# An antibody interface with a DIP2311-like domain

The target is the bacterial transcriptional regulator DIP2311-like C-terminal domain-containing protein.

Target sequence: MAKVQLNERQLKVIKRMLQTDIKGFEGGISAKKYMSITSTSKATATRDLQHMFAIKALKQIGSGRSVRYELNL

Starting antibody Fv, numbered sequentially along each chain: VH: QVQLVQSGAEVKKPGSSVKVSCKASGGSFIRSVFSWVRQAPGQGLEWMGGIYPIFGIPNYAQKFQGRVTITADESTSTAYMELSSLRSEDTAVYYCARIIFTSRDTPKEVWGKGTTVTVSS VL: QSVLTQPPSVSAAPGQKVTISCSGSSSKIGSYRVSWYQQLPGTAPKLLIYDNNKRPSGIPDRFSGSKSGTSATLGITGLQTGDEADYYCGTSESRYMDDIVFGGGTKLTVL

In silico complex, binder last:
């Protein structure tokens, strides 16, 4: 069965979050951290994170300017 | 009730492949981690690999890299493990295990009953 | 040879206490999460202890886990004949337990 595929940037970030110990991504991942890992624009990082949230791969934590995301596990 | 039902026993010749299924019921299939663990007769447990169905990301033990393929099919709630280029040393019971995460970080771990794979000429 | 070393066997009488050790060849258990599994004869393994010392729901408190920087220990008190089984430690870097390395196992005999 075909599923919505994650792009290479998204897979790279998901793999980093899976490999991290308890303290590596405490508080979730921000757009800024996503940009740092993937070397992409803020617009692209926001779109990628929102896509992963929309398909329920991530869950949202925080609100407003402090929005962050965790693995939806 | 959370359950894992594995496919039946297999007898295989050396050089062939085997694909074992693990059908899950109860809980969220997509927000689970599935692991495959084997046990040769009289031997200990050996982790082979696992998969996160929500991400489609498998992780393999080094020993099995290149011979094992682990997949998940959300539409049938089934995880699969395929082992290729079988040898007599691959004779074992193959278990699937499922870890279901709750909102409180307390894992629930469920094991299948195992699938016996016998590799003989 | 297993990366994690357990004694091959231990034995004790009903009502007694035993401990089962698990040590790493490089003394790196301190950075990893330790789990313990019970495998009764002819059955699949069952998780007894996760995250070093926590018990899943349904596991009685006579089973306990501890970890020091170089080794981990499973303790079983009030031994029962039904505790006769193989016991495995496992280590994982991930809290999702998706990269487990198992010890070689310990056969517990209750005499």
């Amino acid at each position: 069965m075909a599923k919505v595929q994650l792009n290479e940037r998204q897979l790279k970030v998901i793999k980093r979050m899976l490999q991290t110990d308890i303290k590596g991504f405490e508080g979730g991942i921000s757009a800024k951290k996503y940009m740092s890992i993937t070397s992409t624009s803020k617009a692209t990082a926001t779109r990628d994170l929102q896509h992963m949230f929309a398909i329920k791969a991530l869950k949202q934590i925080g609100s407003g300017r402090s929005v962050r995301y965790e693995l939806n596990l | 009730q959370v359950q894992l039902v594995q496919s039946g026993a297999e007898v295989k010749k050396p050089g062939s492949s085997v694909k074992v299924s693990c059908k899950a019921s109860g809980g969220s299939f997509i927000r689970s981690v599935f692991s495959w663990v084997r046990q040769a007769p009289g031997q200990g447990l050996e982790w082979m690999g696992g998969i996160y169905p929500i991400f489609g990301i498998p992780n393999y033990a080094q020993k099995f890299q290149g011979r094992v393929t682990i997949t998940a099919d959300e539409s049938t709630s089934t995880a699969y493990m395929e082992l290729s280029s079988l040898r007599s040393e691959d004779t074992a019971v193959y278990y699937c295990a499922r870890i279901i995460f709750t909102s409180r970080d307390t894992p629930k771990e469920v094991w299948g009953k195992g699938t016996t794979v016998t590799v003989s000429s | 040879q297993s990366v994690l070393t357990q004694p091959p066997s231990v034995s004790a009488a009903p009502g007694q206490k035993v401990t089962i050790s698990c040590s790493g060849s490089s003394s790196k258990i301190g950075s990893y999460r330790v789990s313990w599994y019970q495998q009764l004869p002819g059955t699949a393994p069952k998780l007894l202890i996760y995250d070093n010392n926590k018990r899943p729901s349904g596991i009685p408190d006579r089973f306990s886990g501890s970890k020091s920087g170089t080794s981990a220990t499973l303790g079983i008190t009030g031994l029962q004949t039904g505790d006769e089984a193989d016991y495995y430690c496992g280590t994982s870097e991930s809290r999702y337990m998706d990269d487990i390395v198992f010890g070689g196992g310990t056969k517990l005999t209750v005499l």

All structures and binding outcomes here are computed, and none has been tested by experiment.

## Heavy-chain CDR-H2 and its neighbors

We begin with heavy-chain Y52T+F55R. Tyr52 rests against target Leu18 and Leu73, and Phe55 against those two plus Ile14, Ala57 and Leu71. Versus the starting design, this variant is probably the weaker binder. It has no reliable modelled pose. Removing two rings from a nonpolar surface is a likely cause, though their effects cannot be separated here.

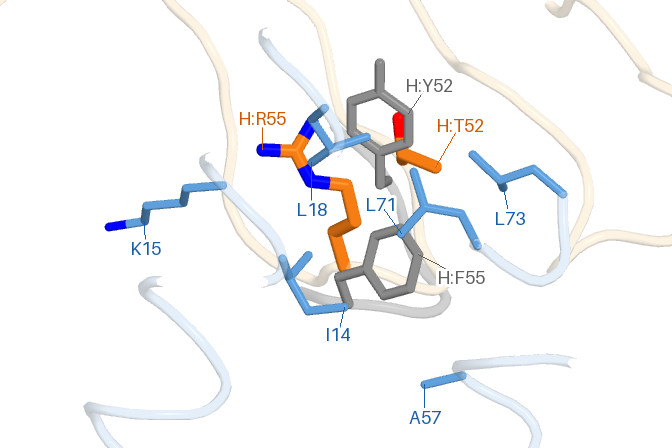
Heavy-chain Y52T+F55R overlaid on the earlier pose near target Ile14, Leu18 and Leu73, with old side chains gray, new ones orange and target residues blue. Only one of the repeated predictions is pictured each time, with dashes for its possible hydrogen bonds; the text follows the consensus of the predictions, so the two can differ.

Heavy-chain R31N replaces a CDR-H1 arginine that grazes target Asn72 and Leu73. Predicted affinity falls, and the antibody's placement becomes uncertain. Arginine's reach may matter, but such light contacts do not explain the loss.

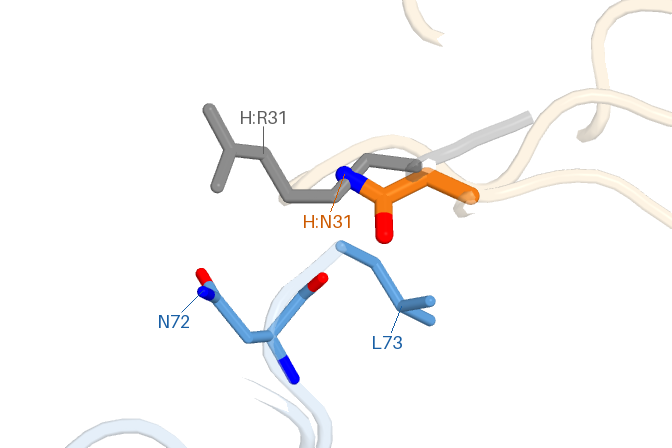
Heavy-chain R31N with target Asn72 and Leu73.

Heavy-chain R31Y+I54L changes the same arginine along with Ile54, which lies against target Ala57. The predicted effect on binding is negative. No dependable pose emerges, so we cannot tell whether the lost arginine or leucine's different branching is responsible.

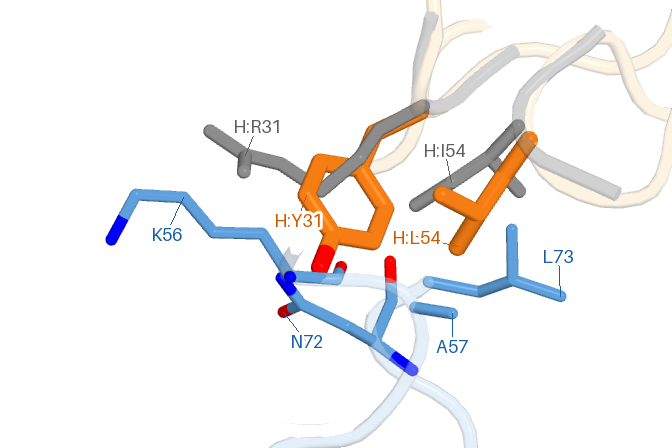
Heavy-chain R31Y+I54L overlaid on the earlier pose, with target Ala57, Asn72 and Leu73.

Next, heavy-chain I57T is paired with light-chain R95A. Ile57 meets target Leu11, Ile14 and Lys15 on a helix, while Arg95 brushes target Glu70. Next to the starting design, the variant is expected to bind worse. Its position is unresolved. Threonine offers the helix less nonpolar surface and alanine removes a charge near Glu70, so either could contribute.

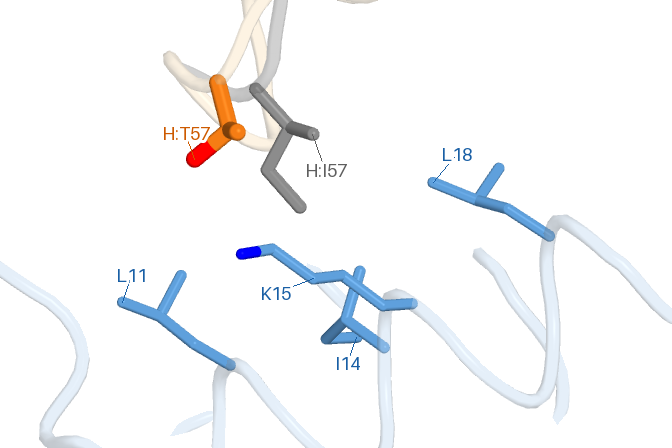
Heavy-chain I57T overlaid on the earlier pose, with target Leu11, Ile14, Lys15 and Leu18.

Heavy-chain I30K+Y52K replaces Ile30, which has no persistent target contact, and Tyr52, the ring against target Leu18 and Leu73. Predicted binding is reduced, and no trustworthy pose is found. A charge beside two leucines is plausibly costly, although the mutation at 30 may share the blame.

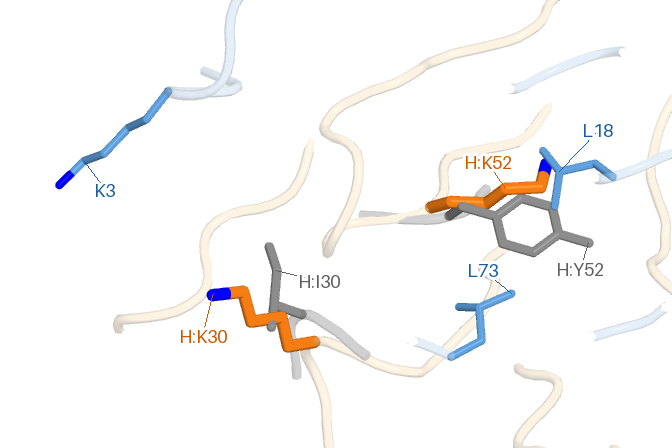
Heavy-chain I30K+Y52K with target Lys3, Leu18 and Leu73.

Heavy-chain F55D puts aspartate in place of the ring lying among target Ile14, Leu18, Ala57, Leu71 and Leu73. This variant is probably a weaker binder than the starting design. It finds no convincing orientation. A short carboxylate would presumably cover little of this greasy patch and give up water for little return.

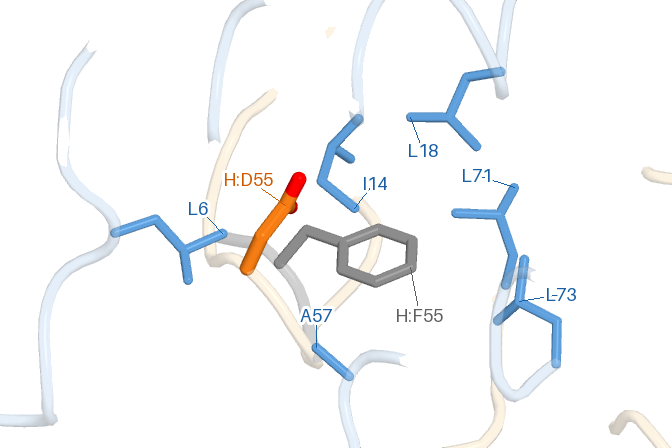
Heavy-chain F55D overlaid on the earlier pose, with target Ile14, Leu18, Ala57, Leu71 and Leu73.

Heavy-chain R31T+I57R alters both the light contact with target Asn72 and Leu73 and the packing against target Leu11, Ile14 and Lys15. Computed affinity falls, again without a reliable pose. Arginine at 57 might be repelled by target Lys15, but replacing Arg31 has already proved costly alone.

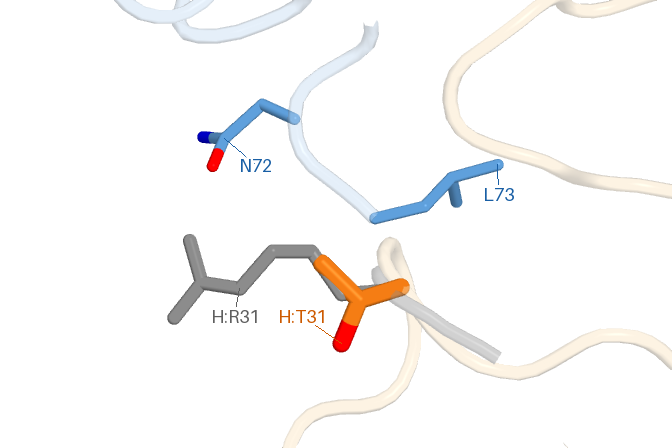
Heavy-chain R31T overlaid on the earlier pose, with target Asn72 and Leu73.

Heavy-chain F55R now appears by itself, replacing the ring on the patch around target Leu18 while keeping Tyr52. The predicted effect is negative, and the pose is uncertain. Both charges have now fared poorly at 55, which suggests that the patch needs nonpolar cover.

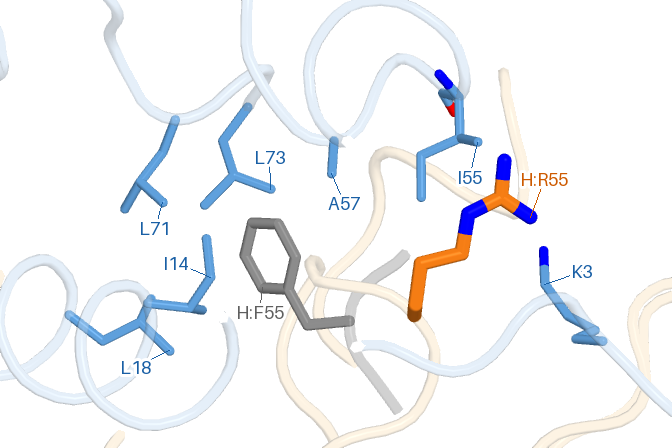
Heavy-chain F55R overlaid on the earlier pose, with target Ile14, Leu18, Ala57, Leu71 and Leu73.

## Light-chain CDR-L1

Light-chain R33S shortens an arginine that just reaches target Asp21. Next to the starting design, still the best so far, the variant is predicted to bind worse. The model cannot place it reliably. Serine lacks both length and charge, so an attraction to the aspartate is probably lost.

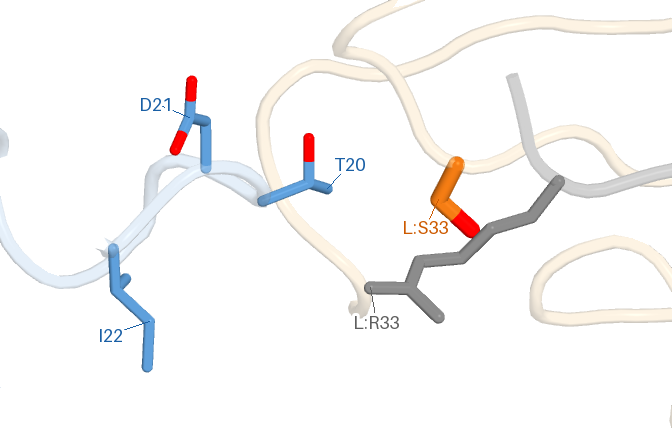
Light-chain R33S with target Thr20, Asp21 and Ile22.

## The patch around target Leu18

Heavy-chain F55Y adds a hydroxyl to the ring touching target Ile14, Leu18, Ala57, Leu71 and Leu73. Predicted binding improves, making this the best design so far. Tyrosine keeps those contacts, adds target Val4, and hydrogen-bonds to the backbone of target Ala57 and Asn72. Elsewhere, heavy-chain Ile30 gains target Met1 and Ala2, Ile54 gains Met1, and Phe101 loses its hold on target Leu73. The likely advantage is a polar anchor that sacrifices none of the ring's packing.

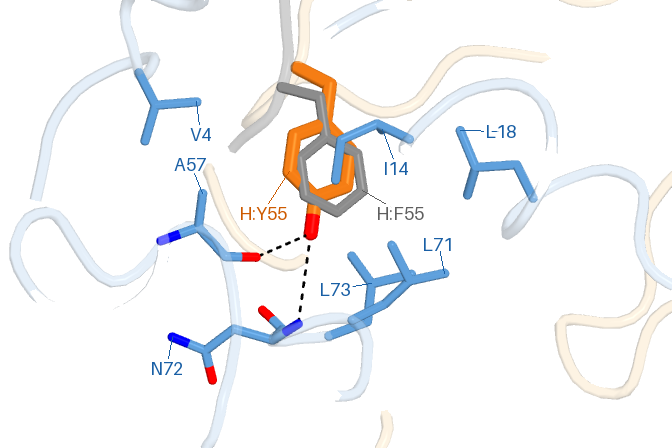
Heavy-chain F55Y with target Val4, Ile14, Leu18, Ala57, Leu71, Asn72 and Leu73.

## CDR-H3 and CDR-L3

On that background, heavy-chain F101Y is combined with light-chain D98S. Neither original residue now contacts the target consistently. Versus the best design so far, the variant is probably the stronger binder, and both mutations are kept. Tyr101 only skims target Leu73, and Ser98 makes no lasting contact. These contacts do not explain the gain, and neither mutation can be credited alone.

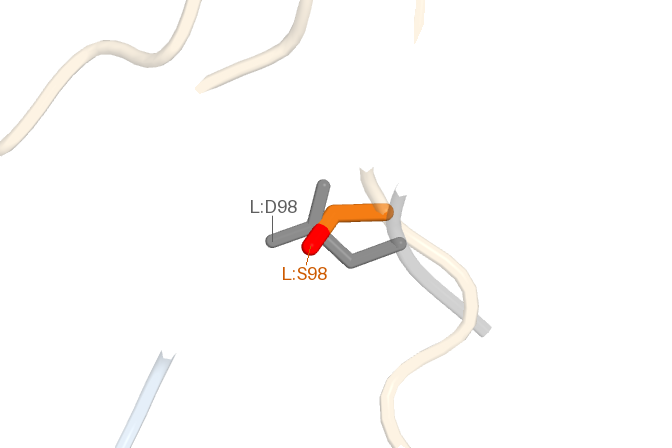
Light-chain D98S, with no target residue close enough to be drawn.

Light-chain E93K+M97S follows. Glu93 lightly touches target Gln19, Thr20 and Asp21, whereas Met97 has no stable contact. Predicted affinity rises, and this pair is carried forward too. Lys93 grazes target Gln19 and Asp21, and Ser97 still lacks a steady partner. Light-chain Arg33 loses contact with target Ile22, and Ser94 loses a hydrogen bond to the target Leu18 backbone. Reversing the charge near Asp21 may outweigh those losses, but its effect is not isolated from M97S.

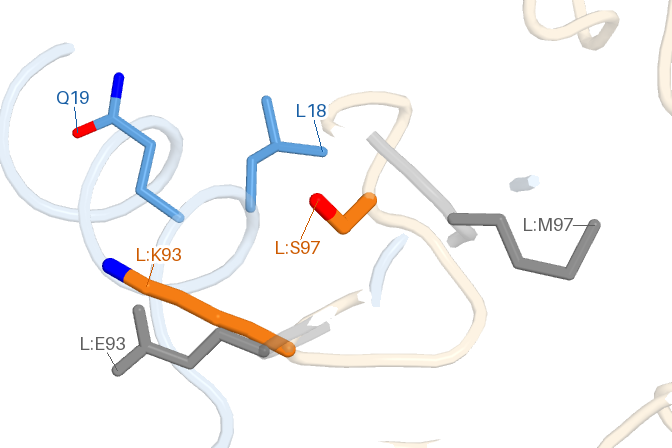
Light-chain E93K+M97S with target Leu18 and Gln19.

## Heavy-chain rings and prolines

Heavy-chain Y55I+Y101W replaces Tyr55, with its broad packing and backbone hydrogen bonds, and Tyr101, which skims target Leu73. The predicted effect relative to the best design so far is strongly negative.

The pose shifts. Ile55 meets only target Leu6 and Ile14, while Trp101 settles against target Leu73. Heavy-chain Ile54 gains target Lys56 and Ala57, and light-chain Ser94 gains target Thr20. However, heavy-chain Ile30 leaves target Lys3, and the hydrogen bonds from Arg31 and Ile54 to the backbone of target Asn72 and Val4, respectively, disappear. Hydrophobicity alone seems insufficient at 55, though tryptophan's bulk may also drive the shift.

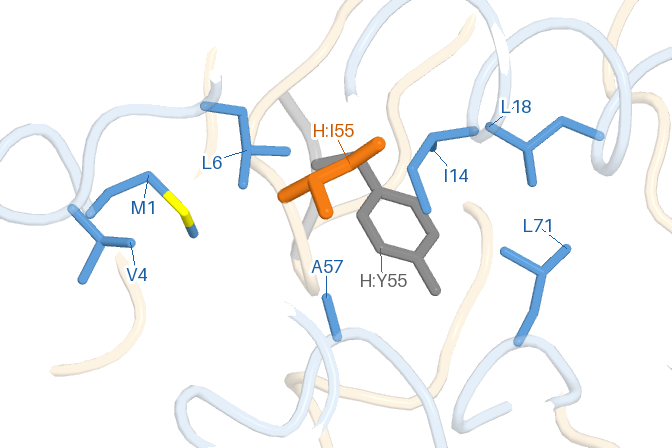
Heavy-chain Y55I with target Val4, Leu6, Ile14, Leu18, Ala57 and Leu71.

Heavy-chain P53I+P107I replaces Pro53, in slight contact with target Lys3, and Pro107, which has no regular target partner. Next to the best design so far, the variant is expected to bind worse. The isoleucines leave those contacts essentially unchanged. Proline restricts the backbone, so altered loop shape is a possible explanation.

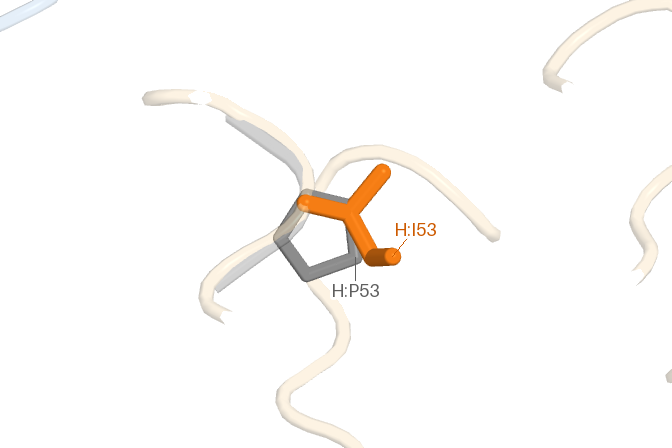
Heavy-chain P53I, with no target residue close enough to be drawn.

Heavy-chain P53S+Y55R changes the proline beside target Lys3 and the tyrosine anchored to target Ala57 and Asn72. Predicted binding is greatly reduced, with no credible pose. This agrees with the earlier result for arginine at 55, and losing the proline may add to the cost.

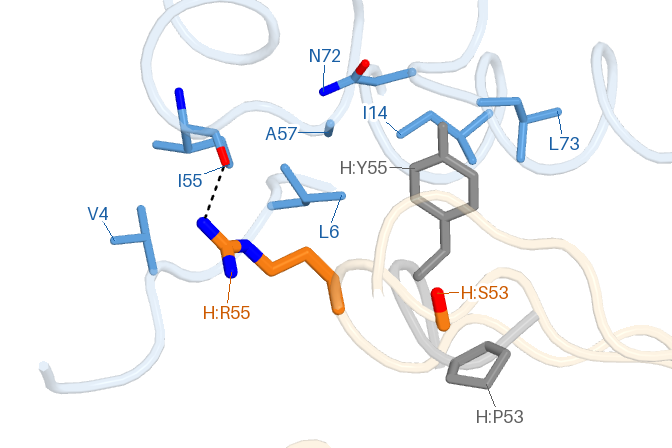
Heavy-chain P53S+Y55R with target Val4, Ile14, Ala57, Asn72 and Leu73.

## What this target wants

The best design overall carries heavy-chain F55Y+F101Y and light-chain E93K+M97S+D98S. It is predicted to bind far better than the start, with a confidently modelled interface.

Final sequence: VH: QVQLVQSGAEVKKPGSSVKVSCKASGGSFIRSVFSWVRQAPGQGLEWMGGIYPIYGIPNYAQKFQGRVTITADESTSTAYMELSSLRSEDTAVYYCARIIYTSRDTPKEVWGKGTTVTVSS VL: QSVLTQPPSVSAAPGQKVTISCSGSSSKIGSYRVSWYQQLPGTAPKLLIYDNNKRPSGIPDRFSGSKSGTSATLGITGLQTGDEADYYCGTSKSRYSSDIVFGGGTKLTVL

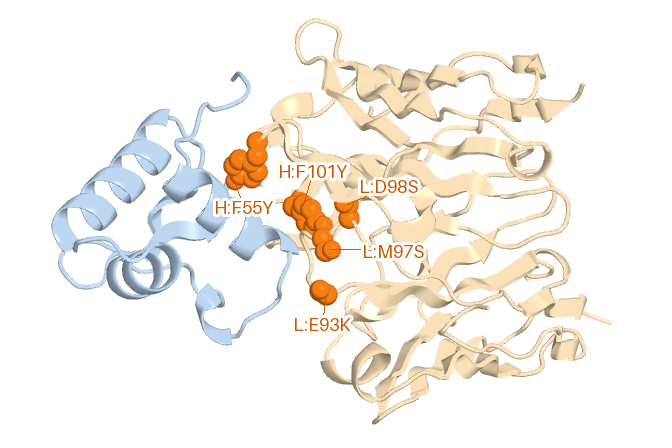
The final complex, with the target pale blue, the binder pale orange and side chains that differ from the start as orange spheres.

The predictions favor aromatic cover for the nonpolar patch around target Ile14, Leu18, Leu71 and Leu73. Heavy-chain position 55 has the clearest preference: tyrosine, whose ring covers the patch while its hydroxyl can reach the target backbone. Heavy-chain Tyr52 and light-chain Tyr96 add further rings, although Tyr96 is never varied.

Nonpolar heavy-chain residues flank this core. Ile57 lies along the target helix, while Ile30 and Ile54 meet the target's N-terminal segment, where Ile54 also forms a backbone hydrogen bond with Val4.

At the edges, the predictions favor two arginines. Heavy-chain Arg31 hydrogen-bonds to target Asn72 and the Leu73 backbone, despite the nearby like charge of target Lys59. Light-chain Arg33 forms a salt bridge with target Asp21, where light-chain Lys93 may also help.

The predictions argue most directly against a charge at heavy-chain 55 and against swapping either arginine for a shorter, neutral residue. With weaker evidence from paired mutations, they also discourage isoleucine at heavy-chain 55, small polar or charged residues at 52 and 57, and replacing the prolines at 53 and 107.